# Designing a minibinder for a lipocalin-like protein

The target is a lipocalin-like domain-containing protein from Allomuricauda.

Target sequence: MKKISWALALLIMVTFAACSSDDGPASQNRNMKYELTGNYSGEITVIYSDEGGNQQIAETSSLPWSKSVTIDGDVPVVVLGVGNSVTNPGNEGETTVLKIYSGKRVVEESSVTAISDGYMNFSITYEFD

Starting binder: DVEEFNRYYFEFLRNLLKNGGREAEEFYKKMRRLVKRNPPLKEQFEEFQEQAERLLRIFSRRQ

Predicted starting complex, target first:
Amino acid sequence: MKKISWALALLIMVTFAACSSDDGPASQNRNMKYELTGNYSGEITVIYSDEGGNQQIAETSSLPWSKSVTIDGDVPVVVLGVGNSVTNPGNEGETTVLKIYSGKRVVEESSVTAISDGYMNFSITYEFD
Amino acid sequence: DVEEFNRYYFEFLRNLLKNGGREAEEFYKKMRRLVKRNPPLKEQFEEFQEQAERLLRIFSRRQ
């Protein structure tokens, strides 16, 4: 009975058609996404790098929050930062998870845990190279 | 004091790409002085300090 050899040959033919859709190297993908998740219940001031590498400010009272930006080729680094509001802070022990995506890949990830009075300030960076 | 610290923190982040990080470094120094005078900020600053120094090194490498 020789049914193992031709069964393996059939499996090989299935694989070459599915994964050829890469649109360039991951290190050069400048279609970035900034993302906040977690359970922080207060208002968050968000700072993020825009297309030209200048920091922009957003505010959000709900998670998740995200922003997609295509970063110009001459920008060497991007920043994603968070801070609590003075007037509507969250609570001690609540977390905010910060992510930076390059295309579909998470290239930076970290979290911050709020301390007394709901205070939190944290940032992450991704350097292109 | 927390409000003032948050203001310097955001100015630090906003100025990271200006003048090779020199403006950001000035806000970092202001934060350090505030924490020295306000012990309740110390716990958060210790966590921030590592990140802030990493950011300043990144921008100094570009000079």

All structures and binding outcomes here are computed predictions, not laboratory measurements.

## Along the binder's first helix

Val2 has no assignable contacts, since the starting binder cannot be placed reliably on the target. Should Val2Gly be considered a downgrade?

Prediction: Yes, a downgrade. The placement stays uncertain, so contacts offer no explanation, though glycine may loosen the start of the helix.

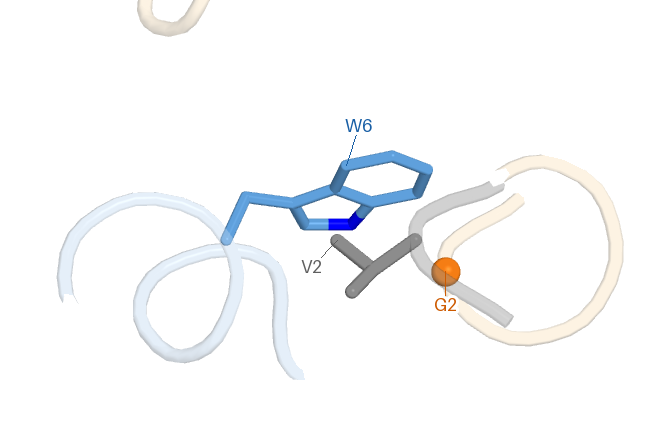
Val2Gly near target Trp6, with the old binder laid onto the new pose; the old side chain is gray, the new one orange and target residues blue. Only one of the repeated predictions is pictured each time, with dashes for its possible hydrogen bonds; some don't hold up in repeat predictions, and the text doesn't count them.

Asn6 likewise has no defined partner in the starting binder. Does Asn6Tyr hurt or help binding?

Prediction: It hurts. No dependable binding mode emerges to show why the larger, aromatic side chain fares worse.

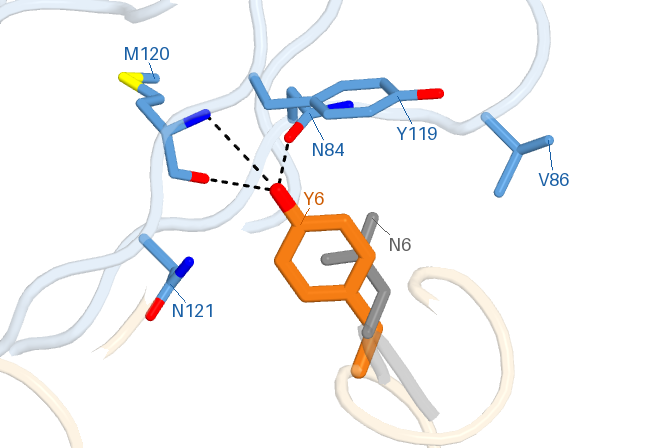
Asn6Tyr with target Asn84, Val86, Tyr119 and Asn121.

Tyr9, a turn further along, also lacks assignable contacts. Is there any binding benefit from Tyr9Phe?

Prediction: Yes, a predicted benefit, and this candidate becomes the running best. The binder now settles into a defined position, with Phe9 against target strand residues Val82, Asn121 and Phe122. Removing the hydroxyl probably lets the ring sit there without burying an unpaired polar group.

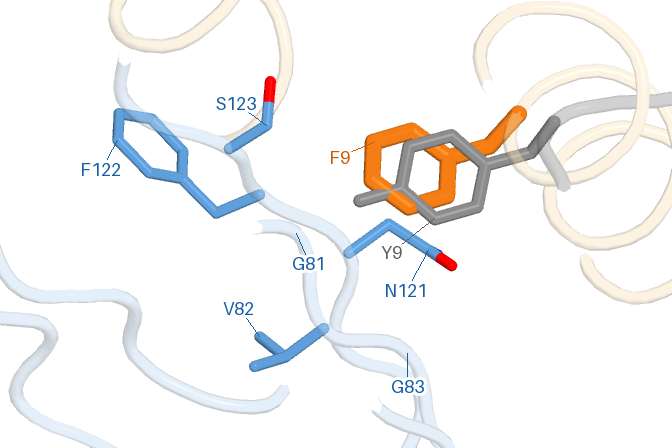
Tyr9Phe with target Val82, Asn121, Phe122 and their neighbors.

Lys18 makes no lasting contact with the target. Is Lys18Gln a downgrade from the running best?

Prediction: No, an upgrade, and it is carried forward. Gln18 only grazes target Gln55, too little contact to explain the gain.

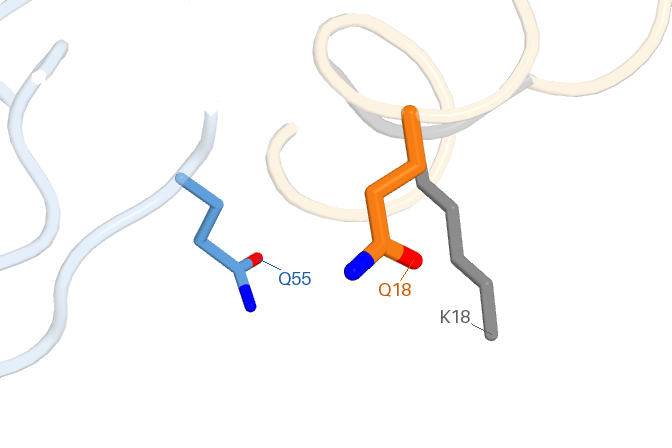
Lys18Gln with target Gln55.

Phe10 lies across target Thr45, Ile47, Val82 and Gly83. Does Phe10Ile help binding or hurt it?

Prediction: It hurts. Ile10 reaches only target Thr45 and Ile47. Binder Asn6 and Arg54 each lose a hydrogen bond, although Arg54 gains a salt bridge to target Glu127. A broad ring likely covers the surface over target Gly83 better than a short, branched chain.

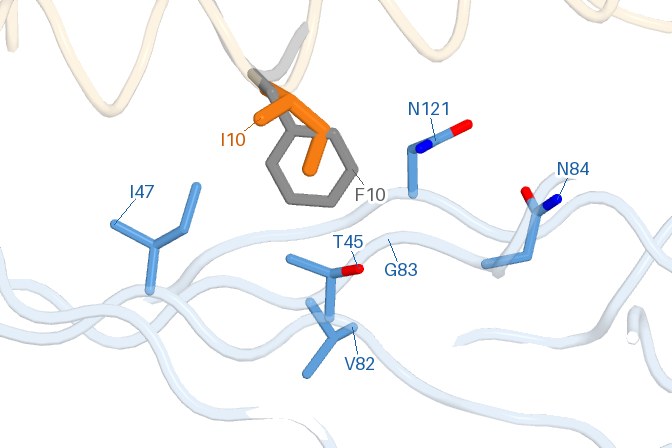
Phe10Ile with target Thr45, Ile47, Val82 and Gly83.

In the running best, Asn6 hydrogen-bonds to the backbone and side chain of target Asn84 and rests against target Tyr119. Does Asn6Asp bring any binding benefit?

Prediction: None. It is a severe liability, and the binder no longer has a reliable placement. Aspartate has nearly the same shape but adds a charge and lacks the amide's hydrogen-bond donor. Together with the tyrosine result, this suggests the site prefers a small, neutral amide.

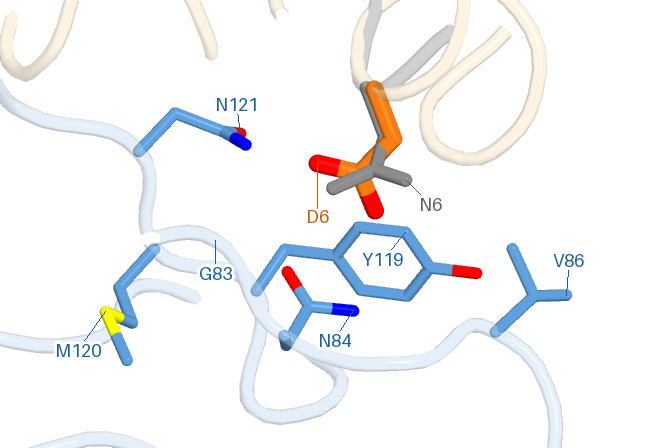
Asn6Asp laid onto the earlier design's pose, with target Asn84, Tyr119 and Asn121.

## Across the first and third helices

Arg54, in helix 3, hydrogen-bonds to the backbone of target Thr125. Should Arg54Lys count as a downgrade?

Prediction: No, essentially a lateral move, and Arg54 stays. Lys54 only brushes target Glu108 and Thr125. The hydrogen bond appears dispensable here, perhaps because the positive charge remains near acidic target residues.

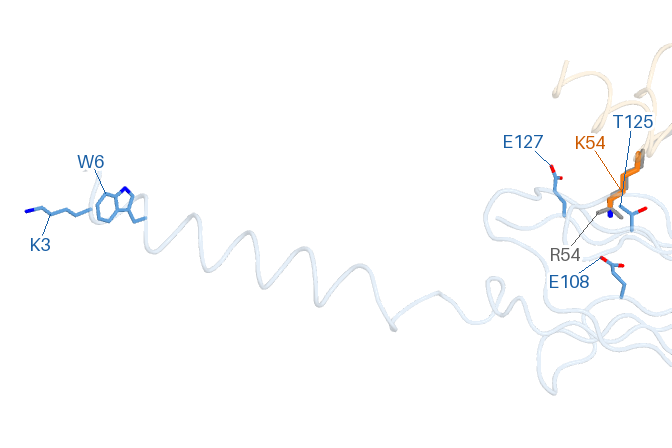
Arg54Lys with target Glu108, Thr125 and Glu127.

Phe9 touches target Val82, Asn121 and Phe122, while Leu13 meets target Ile47 and Ser123. Arg14 leans on target Gln55, and Leu41, in helix 3, on target Ile115. Does Phe9Ser + Leu13Ile + Arg14Asn + Leu41Phe hurt or help binding?

Prediction: It hurts greatly, leaving no trustworthy binding mode. Losing the Phe9 ring is a plausible cause, but these substitutions arrive together and none can be blamed alone.

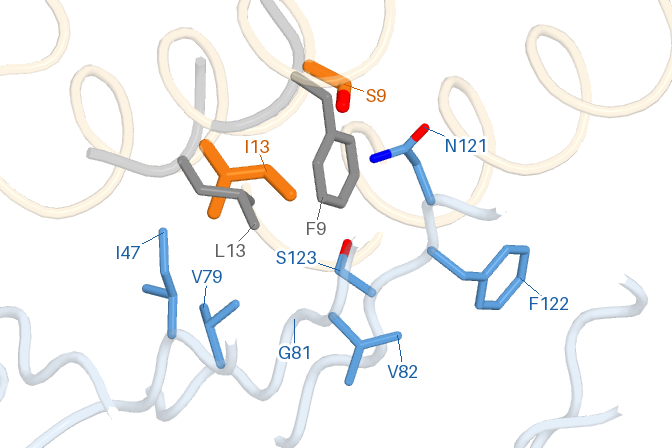
Phe9Ser + Leu13Ile laid onto the earlier design's pose, with target Ile47, Val82, Phe122 and Ser123.

Val2, at the start of helix 1, rests on target Tyr119. Any binding benefit from Val2Arg?

Prediction: Yes, a computed benefit, and Arg2 joins the running best. It lies against target Ile115 and Tyr119 and reaches the loop between them, hydrogen-bonding to Ser116 and forming a salt bridge with Asp117. These additions seem to outweigh a hydrogen bond lost between binder Asn6 and target Asn84.

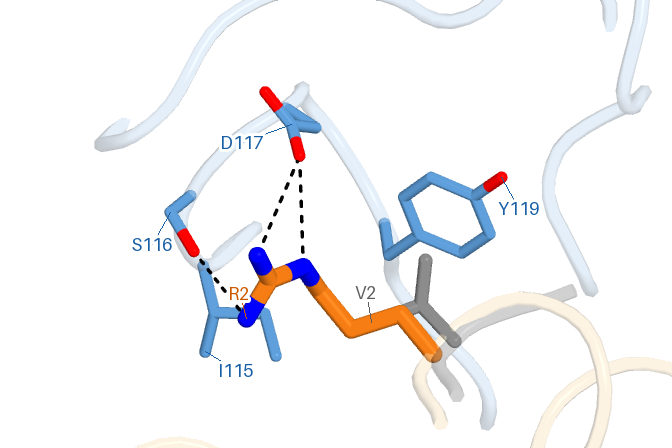
Val2Arg with target Ile115, Ser116, Asp117 and Tyr119.

Glu47, in helix 3, sits against target Phe122. Would Glu47Gln be a downgrade from the running best?

Prediction: No, a large upgrade, and it is kept. Gln47 hydrogen-bonds to the backbone of target Thr113 and touches target Ile115. Other contacts rearrange: binder Gln18, Glu43 and Gln44 pick up target Gln55, Ile115 and Tyr119, respectively, while binder Leu13, Leu41 and Gln44 leave target Ser123, Ile115 and Val112. The neutral amide is probably easier to bury than a carboxylate, and it can donate a hydrogen bond to a strand's backbone.

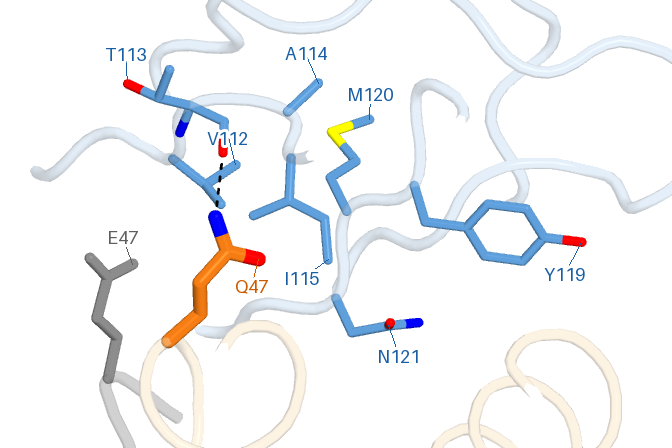
Glu47Gln with target Thr113, Ile115 and Tyr119, the old binder laid onto the new pose.

## The first helix against strands and loop

Phe10 now covers target Thr45, Ile47 and Gly83. Does Phe10Arg hurt or help binding to the target?

Prediction: It hurts. Arg10 retains only target Ile47, and among other shifts, binder Arg54 loses its bond to the target backbone. As with isoleucine, the likely shortcoming is poorer coverage of a patch that suits a flat, nonpolar ring.

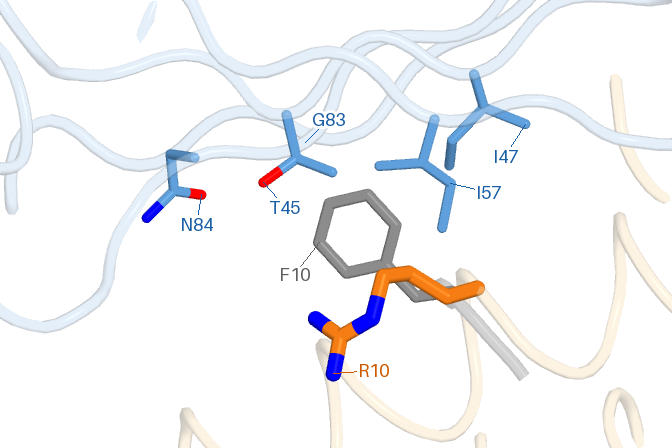
Phe10Arg with target Thr45, Ile47 and Gly83.

Arg2 hydrogen-bonds to target Ser116, pairs with the charge of target Asp117 and touches target Tyr119. Is any binding benefit expected from Arg2Leu?

Prediction: None. It is a liability. Leu2 still touches the same residues but forms neither the hydrogen bond nor the salt bridge, which suggests that filling the space is not enough at this polar loop.

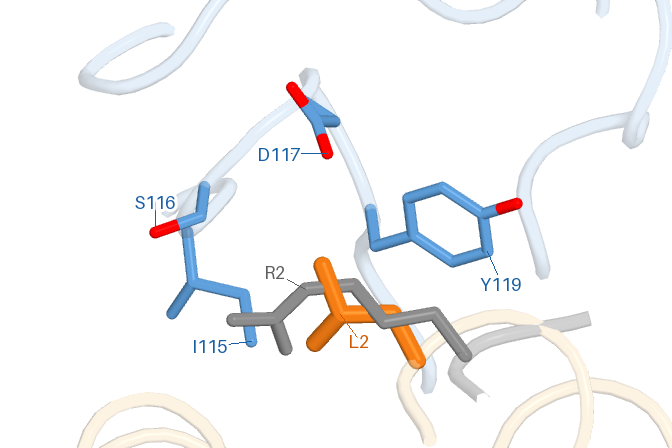
Arg2Leu with target Ser116, Asp117 and Tyr119.

Arg14 lies alongside target Gln55. Should Arg14Lys be regarded as a downgrade?

Prediction: No, essentially a sideways step, so Arg14 remains. Lys14 keeps target Gln55 and adds target Ile47 and Ile57. Either long, flexible side chain apparently serves, and extra contacts need not improve a design.

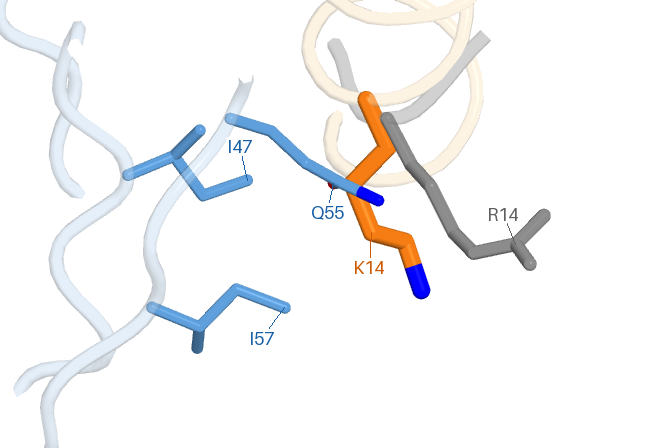
Arg14Lys with target Ile47, Gln55 and Ile57.

## Around the edges of the interface

Glu23, in helix 2, has no persistent partner on the target. Does Glu23Lys help or hurt binding?

Prediction: Neither, and the substitution is not kept. Lys23 finds no steady partner either, which is probably why reversing the charge matters so little.

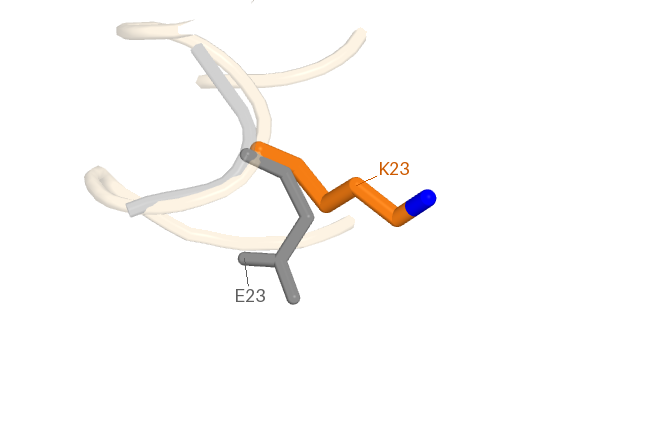
Glu23Lys, with no target residue close enough to draw.

Ile58, late in helix 3, nestles against target Val77 and Glu127. Any binding benefit from Ile58Arg?

Prediction: None. It is a predicted liability, even though Arg58 forms a salt bridge with target Glu127 and hydrogen-bonds to the backbone of target Thr125. It gives up target Val77, and binder Arg54 loses its own bond to that backbone. The new arginine seems to displace an existing interaction while sacrificing nonpolar packing.

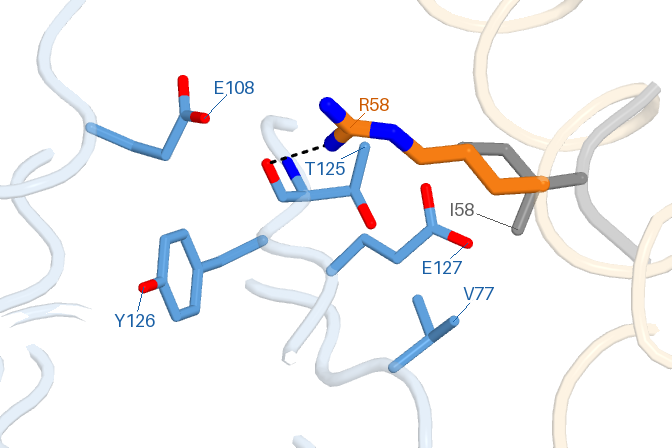
Ile58Arg with target Val77, Thr125 and Glu127.

Arg2 still engages target Ser116, Asp117 and Tyr119. Is Arg2Phe a downgrade from the running best?

Prediction: Yes, a large downgrade. Phe2 touches target Ile115, Ser116 and Tyr119, but the hydrogen bond and salt bridge disappear, and binder Asn6 and Gln44 lose contact with target Tyr119. As with leucine, the missing polar bonds probably matter, and the rigid ring may also crowd its neighbors.

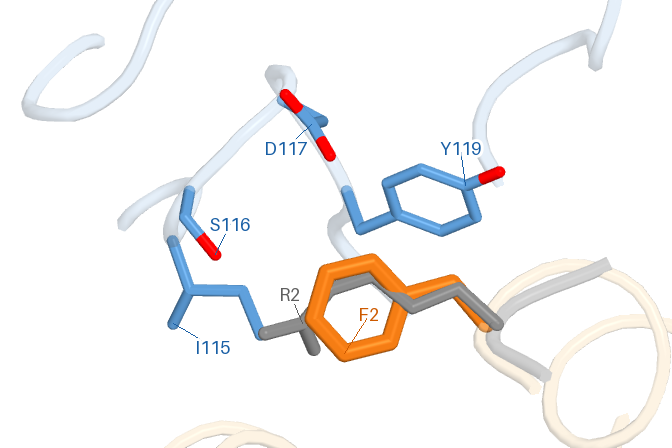
Arg2Phe with target Ile115, Ser116, Asp117 and Tyr119.

In helix 1, Phe5 touches target Asn121, Arg14 touches target Gln55, and Leu17 meets target Gln55 and Val79. At the end of helix 3, Arg62 rests on target Pro76 and forms a salt bridge with target Glu127. Does Phe5Tyr + Arg14Tyr + Leu17Met + Arg62His hurt or help binding?

Prediction: It helps, and the whole set is kept. Tyr5 and Tyr14 retain their predecessors' partners, while Met17 adds target Ile47 and Ser49. His62 stays on target Pro76 and trades the salt bridge for a hydrogen bond. Binder Leu13 and Phe48 gain target Ser123, while binder Gln18, Gln44 and Gln47 lose some packing. Methionine's longer, flexible chain may fit the strands better, but no substitution can be credited alone.

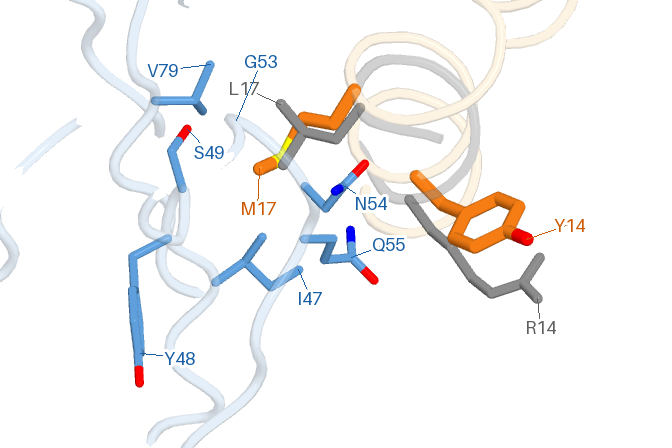
Leu17Met + Arg14Tyr with target Ile47, Ser49, Gln55 and Val79.

## The whole interface

That last candidate is the best overall, with a confidently modelled interface and far better predicted binding than the start. It carries Val2Arg + Phe5Tyr + Tyr9Phe + Arg14Tyr + Leu17Met + Lys18Gln + Glu47Gln + Arg62His.

Final binder: DREEYNRYFFEFLYNLMQNGGREAEEFYKKMRRLVKRNPPLKEQFEQFQEQAERLLRIFSRHQ

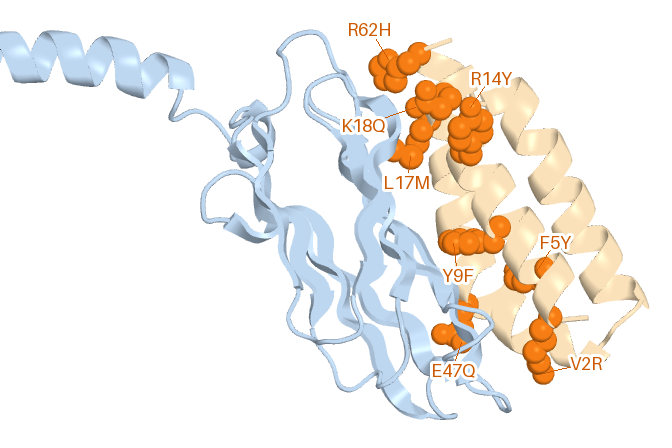
The final complex, with the target pale blue, the binder pale orange and side chains that differ from the start as orange spheres.

The predictions favor a binder that lays helices 1 and 3 across the target's strands. On helix 1, they favor phenylalanine at position 9, against target Val82 and Phe122, and at position 10, over target Thr45, Ile47 and Gly83. Binder Leu13 and Met17 extend this nonpolar surface. Arginine suits position 2, where it reaches target Ser116 and Asp117.

Neutral amides are preferred at binder positions 6, 18 and 47, which in the final model bond to the target backbone at Asn84, Gln55 and Thr113, respectively. Position 58 does better with nonpolar isoleucine beside target Val77, while nearby binder Arg54, Arg61 and His62 engage the acidic patch formed by target Glu108 and Glu127. Binder positions 14, 23 and 54 tolerate lysine.

The predictions argue against acidic residues at binder positions 6 and 47, tyrosine at 6 or 9, losing the ring at 10, a hydrophobic residue or glycine at 2, and trading the packing at 58 for another salt bridge.